The target is a bacterial DUF1902 domain-containing protein.

Target sequence: MAYTVQATWDEEAKVWVAESEDVPGLATEAESPEALLNKLRVLVPELLELNGCLPSNEKSVEVVIRYQREERATVPLAA

Starting nanobody, numbered sequentially along the chain: QVQLVESGGGLVQPGGSLRLSCAASGFNFSKEDMTWVRQAPGKGPEWIADITAVRIKYRDDSTKGRFTISRDNAKNTLYLQMTSLKPEDTALYYCTALVDLDGLGEDFPKYRGPGTQVTVSS

The two are predicted to dock like this:
Amino acid sequence: MAYTVQATWDEEAKVWVAESEDVPGLATEAESPEALLNKLRVLVPELLELNGCLPSNEKSVEVVIRYQREERATVPLAA
Amino acid sequence: QVQLVESGGGLVQPGGSLRLSCAASGFNFSKEDMTWVRQAPGKGPEWIADITAVRIKYRDDSTKGRFTISRDNAKNTLYLQMTSLKPEDTALYYCTALVDLDGLGEDFPKYRGPGTQVTVSS
Repeated sequence: MAYTVQATWDEEAKVWVAESEDVPGLATEAESPEALLNKLRVLVPELLELNGCLPSNEKSVEVVIRYQREERATVPLAA
Repeated sequence: QVQLVESGGGLVQPGGSLRLSCAASGFNFSKEDMTWVRQAPGKGPEWIADITAVRIKYRDDSTKGRFTISRDNAKNTLYLQMTSLKPEDTALYYCTALVDLDGLGEDFPKYRGPGTQVTVSS
């Protein structure tokens, strides 16, 4: 079973903000994808346990992180 | 050394209010994720509210609108304001912190305090 986490870049805070419909109560952020994954390795199992959603008889779960970042730029045109 | 110490619990009548405090030390309080959790006798733990550097999230059921999480970064203290208390709110309330101790984003140990008892009874 896979748990999807959406990670949106917050340009003002310079962090990836994570949330999920599959992991109730997930609200966290990290400065990089690597740090976020390391956080989620702790947070996901704990939140599933705290919400009584741990899958029965499973030794691990799959987490899928989808990153979204939008950049806007003005590109000059040749005169 | 990370420490979390809750206070402010006690006996209160139904309909009453309490403000819980969680005094924190040993980490960068303003950056780290912090959570209030409660556990009633004979039941599993239940998260209540989460606060990060950029947002707050509440459990969207029986505590909605009655409990407010906040923090005072100058005092390194996390708060839970509880109003309109009901007998089913009786539980041990504790705070947790997810901490990047070395600042490298490689390991996020989780810490919890011993908790403060809230009892709602007439």

All structures and binding outcomes here are computed predictions, not measurements.

Does mutating the nanobody's leucine 98 to isoleucine and phenylalanine 108 to tryptophan reduce its modelled hold on the target?

Result: No, the predicted hold is about the same, so the starting design remains the baseline. In CDR3, Ile98 keeps the target's Leu43 but loses its Lys39 and Val42. Trp108 hydrogen-bonds to the backbone of target Ala35, which may compensate.

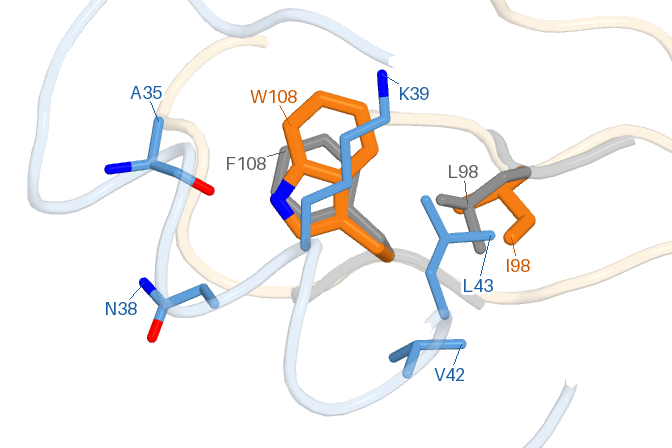
Leucine 98 to isoleucine and phenylalanine 108 to tryptophan (old side chains gray, new orange), near target Ala35, Lys39 and Leu43 (blue). Throughout, dashed lines are the polar contacts of just the one model drawn; some don't hold up in repeat predictions, and the text doesn't count them.

Which is expected to bind more strongly, the baseline or a candidate with valine 54 to leucine and arginine 55 to glutamine?

Result: The candidate is predicted to be far stronger and becomes the baseline. In CDR2, the longer Leu54 reaches target Ala13, while Gln55 adds hydrogen bonds to the target's Glu29 and Thr28 backbone. The binder's Lys57 takes over arginine's salt bridge with target Glu19, so the new bonds seem to come at little cost.

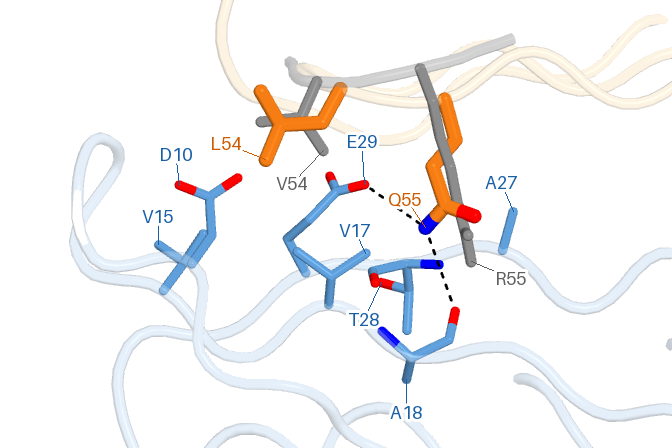
Valine 54 to leucine and arginine 55 to glutamine, near target Val17, Thr28 and Glu29.

Would glutamate 32 to serine with phenylalanine 108 to valine strengthen, weaken or preserve computed binding?

Result: Strengthen it, by this prediction, and both mutations join the baseline. Position 32 has no lasting target contact either way, and Val108 keeps target Asn38 and Lys39 while losing Ala35. These contacts do not explain the gain.

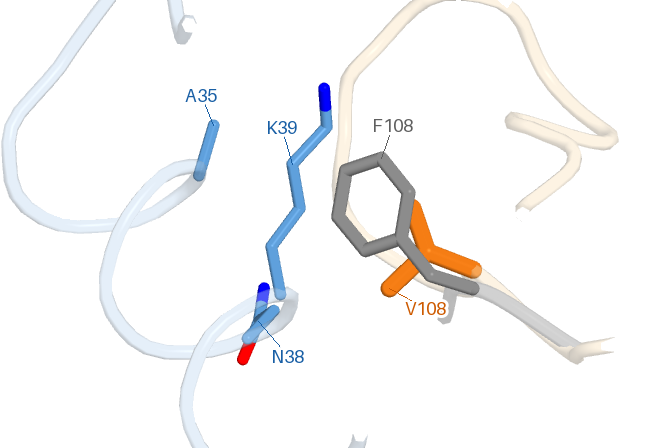
Phenylalanine 108 to valine, near target Ala35, Asn38 and Lys39.

What is the verdict on aspartate 33 to histidine, leucine 54 to isoleucine and glutamine 55 to glycine?

Result: Highly detrimental, as modelled, with no reliable placement on the target. Likely costs include Gln55's hydrogen bonds and Asp33's links to the target: a salt bridge with Lys39 and a hydrogen bond to Thr28.

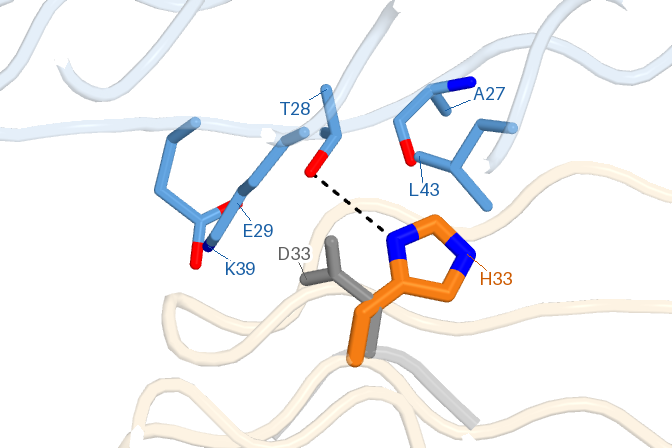
Aspartate 33 to histidine, near target Thr28, Glu29 and Lys39.

Is leucine 98 to isoleucine with glycine 105 to alanine worth pursuing?

Result: No, it is predicted to bind worse. Ile98 again loses target Lys39 and Val42, while Ala105 keeps the backbone hydrogen bond to target Asn38. Thinner packing or a less flexible loop could be responsible.

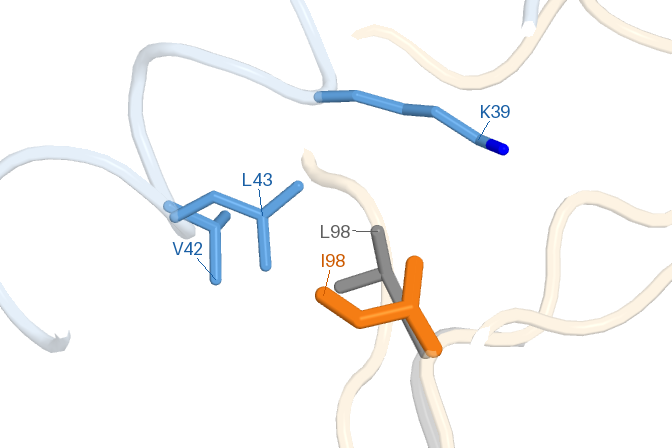
Leucine 98 to isoleucine, near target Lys39, Val42 and Leu43.

How would threonine 52 to asparagine with valine 108 to isoleucine change engagement with the target?

Result: Predicted engagement weakens greatly, and the binding arrangement becomes uncertain. In the baseline, Thr52 rests against target Ala27 and hydrogen-bonds to target Glu29, a fit that asparagine may not reproduce.

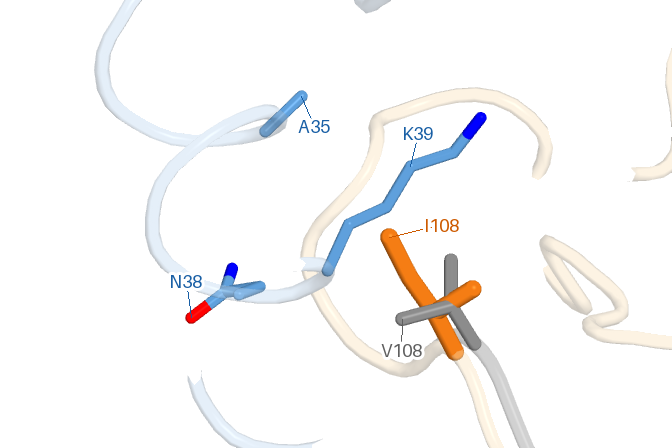
Valine 108 to isoleucine, near target Asn38 and Lys39.

Do aspartate 33 to serine, leucine 54 to aspartate and glutamate 106 to aspartate loosen the binder's modelled hold?

Result: Yes, the predicted hold drops sharply, and no dependable complex emerges. Ser33 cannot form the salt bridge with target Lys39, and Asp54 would probably be repelled by target Glu29.

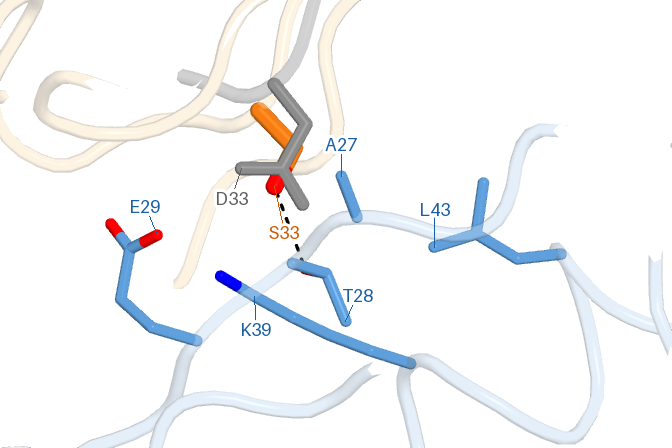
Aspartate 33 to serine, near target Thr28 and Lys39.

Which ranks higher, the baseline or alanine 53 to lysine with leucine 98 to isoleucine?

Result: Neither; predicted binding is about equal, and the baseline stays. Lys53 only grazes target Glu29, where alanine makes a backbone hydrogen bond, and Ile98 retains target Val42 and Leu43 but not Lys39. These losses appear tolerable.

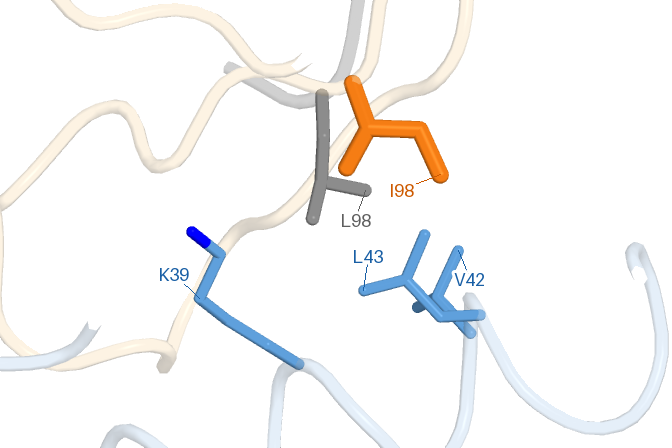
Leucine 98 to isoleucine, beside target Lys39, Val42 and Leu43.

Is threonine 52 to serine with glutamate 106 to tyrosine expected to strengthen, weaken or preserve binding?

Result: Roughly preserve it, as computed, so neither mutation is kept. Ser52 loses contact with target Ala27 but still hydrogen-bonds to target Glu29, suggesting that the hydroxyl matters more than threonine's methyl. Position 106 merely brushes target Asn38 either way.

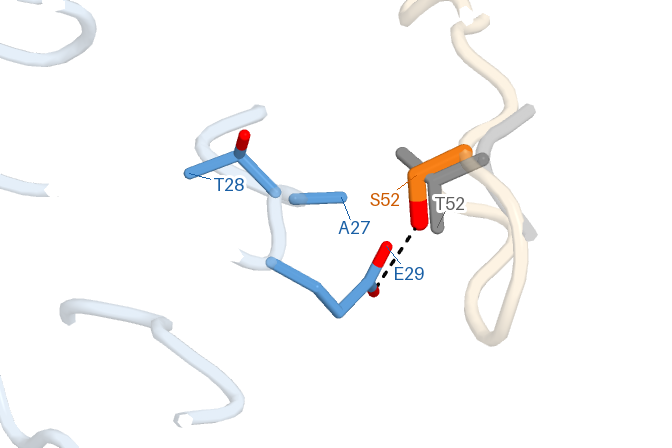
Threonine 52 to serine, near target Ala27 and Glu29.

What is the verdict on aspartate 33 to isoleucine, leucine 54 to lysine and glutamate 106 to aspartate?

Result: Strongly detrimental in the prediction. Ile33 lies against target Thr28 and Leu43 but forfeits aspartate's polar bonds, and Asp106 sits near the like-charged target Glu34. New salt bridges, from Lys54 to target Asp10 and from binder Asp100 to target Lys39, apparently cannot compensate.

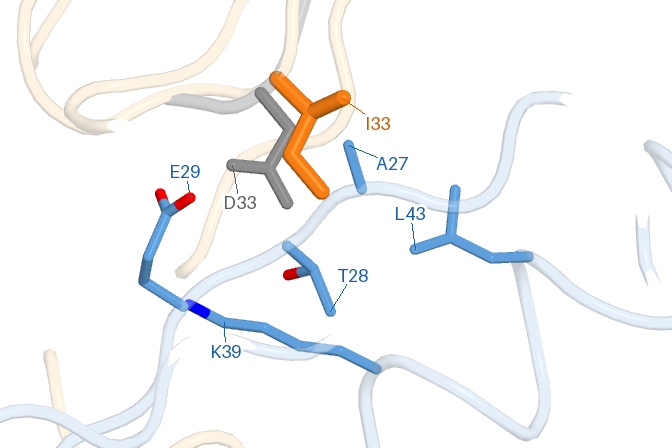
Aspartate 33 to isoleucine, near target Thr28, Lys39 and Leu43.

Is a candidate with aspartate 33 to asparagine, leucine 98 to aspartate and valine 108 to tyrosine worth pursuing?

Result: No, predicted binding is far worse, with no trustworthy bound structure. Asn33 lacks the charge that pairs with target Lys39, while Asp98 would bring a charge against the target's hydrophobic Val42 and Leu43. Either could be costly.

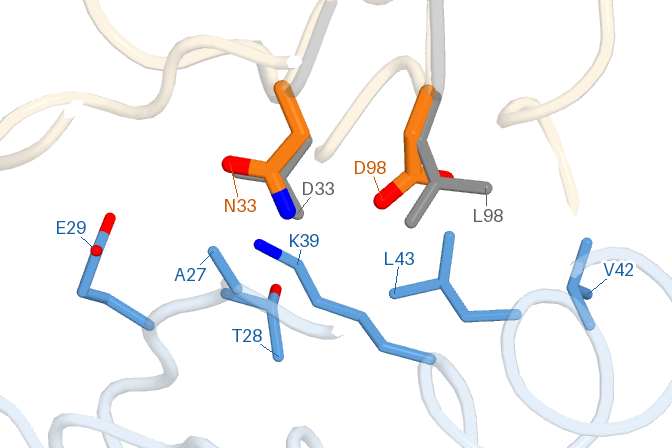
Aspartate 33 to asparagine and leucine 98 to aspartate, overlaid on the baseline pose near target Lys39, Val42 and Leu43.

How would aspartate 50 to asparagine, valine 108 to leucine and proline 109 to arginine change engagement?

Result: They strengthen predicted engagement, and all three enter the baseline. Asn50 hydrogen-bonds to the backbone of target Gly25, which aspartate only skims, plausibly because an amide can donate a hydrogen bond. Leu108 keeps target Asn38 and Lys39, and Arg109 makes no persistent contact. No single mutation can be credited.

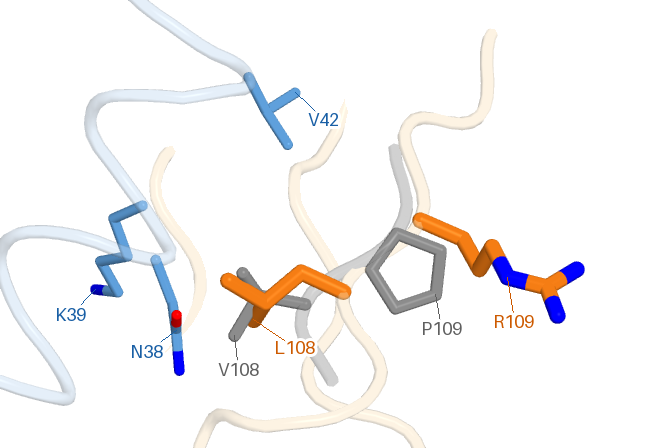
Valine 108 to leucine and proline 109 to arginine, with target Asn38, Lys39 and Val42.

Do threonine 52 to arginine, lysine 57 to leucine and leucine 108 to glutamate reduce the computed hold?

Result: Yes, the predicted hold is far weaker, and the nanobody cannot be placed with confidence. Arginine may be too bulky for threonine's site, and Leu57 cannot keep the salt bridge with target Glu19.

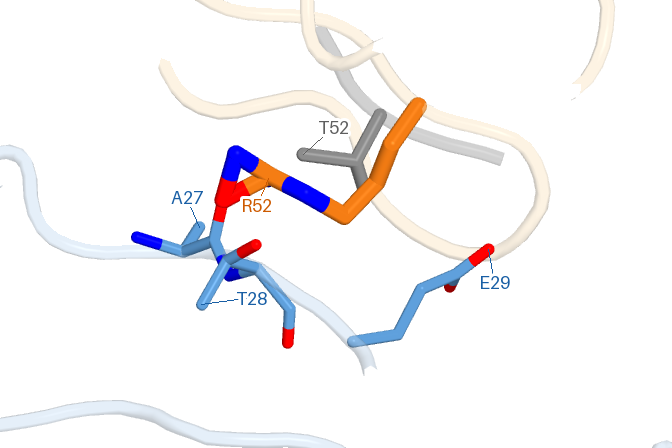
Threonine 52 to arginine, near target Ala27, Thr28 and Glu29.

Which has the stronger modelled binding, the baseline or a candidate with aspartate 33 to tryptophan, glutamine 55 to leucine and lysine 110 to histidine?

Result: The baseline, by a wide predicted margin. Trp33 and His110 make hydrogen bonds, but the salt bridges with target Lys39 and Glu46 disappear. Leu55 still touches target Val17 and Ala27 without glutamine's hydrogen bonds. Packing seems a poor substitute for these polar links.

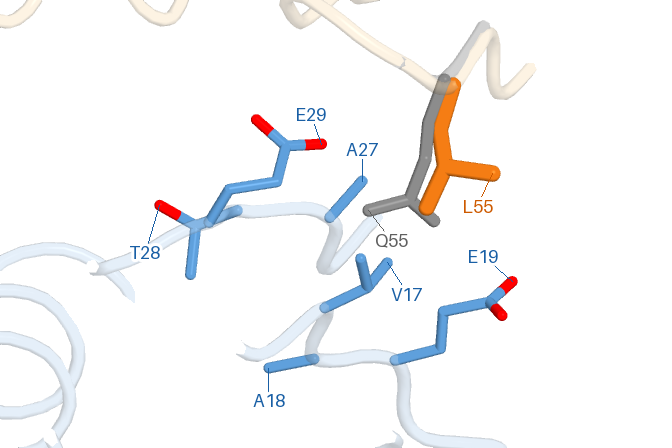
Glutamine 55 to leucine, near target Val17, Glu19 and Ala27.

Would asparagine 50 to aspartate with threonine 52 to glycine strengthen, weaken or preserve computed binding?

Result: Weaken it greatly, by this prediction. Asp50 touches target Gly25 without the hydrogen bond, and Gly52 has no side chain to offer target Ala27 or Glu29. Earlier baselines tolerate Asp50, so the missing hydroxyl probably contributes.

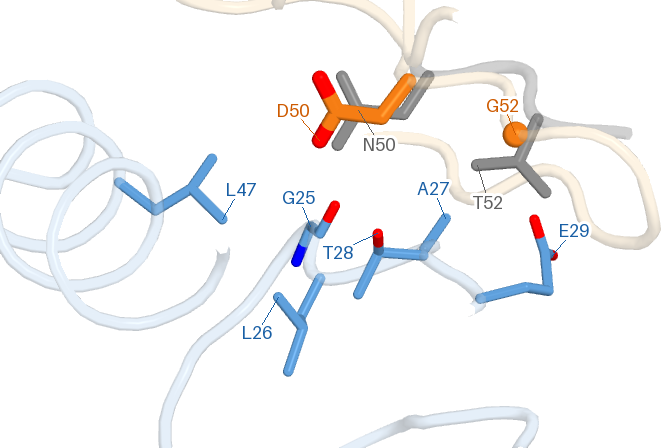
Asparagine 50 to aspartate and threonine 52 to glycine, near target Gly25, Ala27 and Glu29.

What is the verdict on threonine 52 to asparagine, leucine 54 to valine and glutamine 55 to serine?

Result: Very detrimental, as computed. Asn52 bonds to the target's Ala27 backbone instead of its Glu29, and Ser55 seems too short to reach glutamine's partners. Val54 still meets target Glu29, but the binder's Ala53 loses its hydrogen bond and its Lys57 loses its salt bridge.

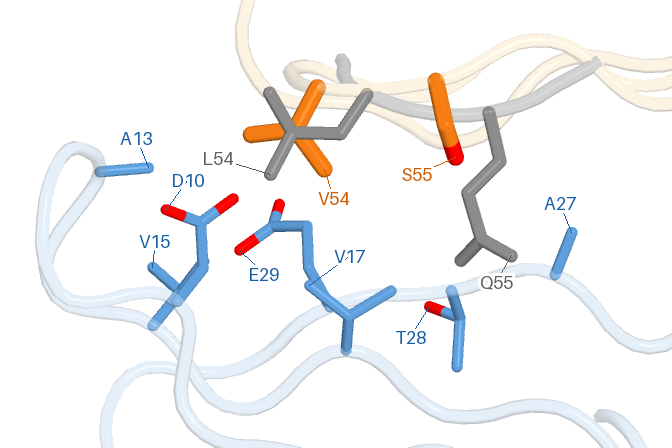
Leucine 54 to valine and glutamine 55 to serine, near target Val17, Ala27 and Glu29.

Is aspartate 33 to glutamate with threonine 52 to aspartate worth pursuing?

Result: No, it is expected to bind far worse. Glu33 preserves aspartate's contacts, but Asp52 puts negative charge beside target Glu29, and the binder's Gln55 loses its bonds to target Thr28 and Glu29. Repulsion is a plausible cause.

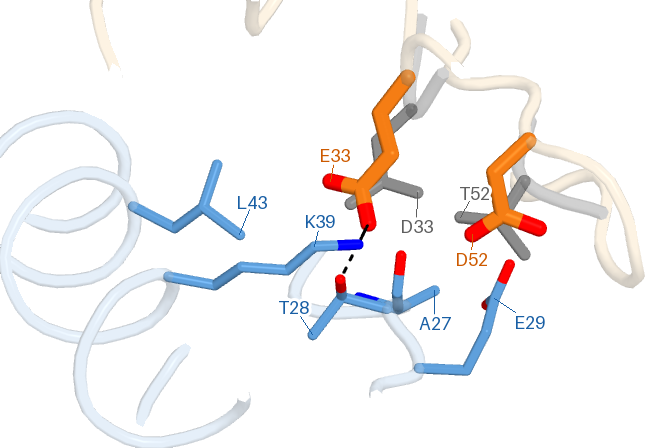
Aspartate 33 to glutamate and threonine 52 to aspartate, near target Thr28, Glu29 and Lys39.

How would aspartate 33 to serine with alanine 53 to glycine change engagement?

Result: Modelled engagement weakens. Gly53 keeps the backbone hydrogen bond to target Glu29, whereas Ser33 gives up the bonds to target Thr28 and Lys39, the likelier source of the loss.

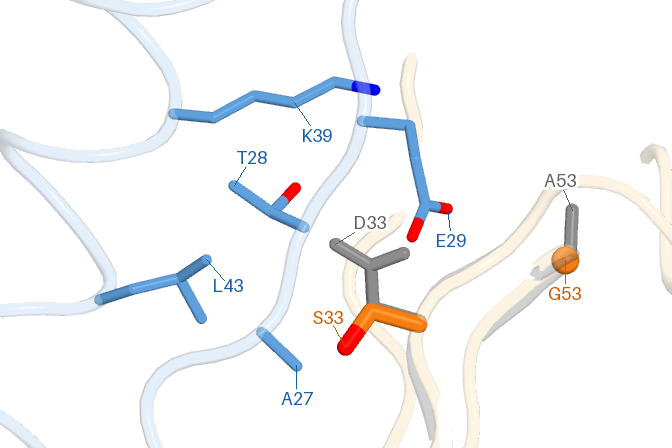
Aspartate 33 to serine and alanine 53 to glycine, near target Thr28, Glu29 and Lys39.

The best design carries Ser32, Asn50, Leu54, Gln55, Leu108 and Arg109. It has a confidently modelled interface and is predicted to bind far better than the start.

Final sequence: QVQLVESGGGLVQPGGSLRLSCAASGFNFSKSDMTWVRQAPGKGPEWIANITALQIKYRDDSTKGRFTISRDNAKNTLYLQMTSLKPEDTALYYCTALVDLDGLGEDLRKYRGPGTQVTVSS

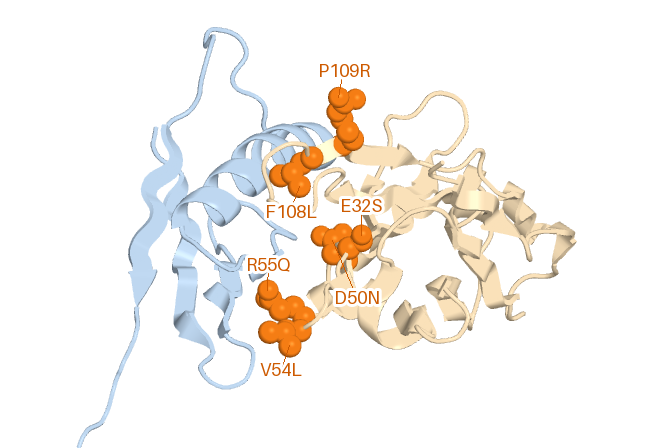
The final complex, with the target pale blue, the binder pale orange and side chains that differ from the start as orange spheres.

Because the mutations come in groups, individual preferences remain inferences. Along the target's Gly25 to Glu29 and the neighbouring strand, the predictions favor neutral hydrogen bonding from CDR2: Asn50, a small hydroxyl side chain at 52, and Gln55, supported by hydrophobic Leu54. They also favor keeping the salt bridges from binder Asp33, Lys57 and Lys110 to target Lys39, Glu19 and Glu46, respectively.

Against the target's helix, the favored binder places aliphatic side chains at 98 and 108, while its framework Pro45 and Trp47, never varied, cover target Leu50. The predictions argue against adding acids at binder positions 52, 54 or 98, losing the hydroxyl at 52, removing the negative charge at 33, or trading Gln55 for a short or nonpolar residue.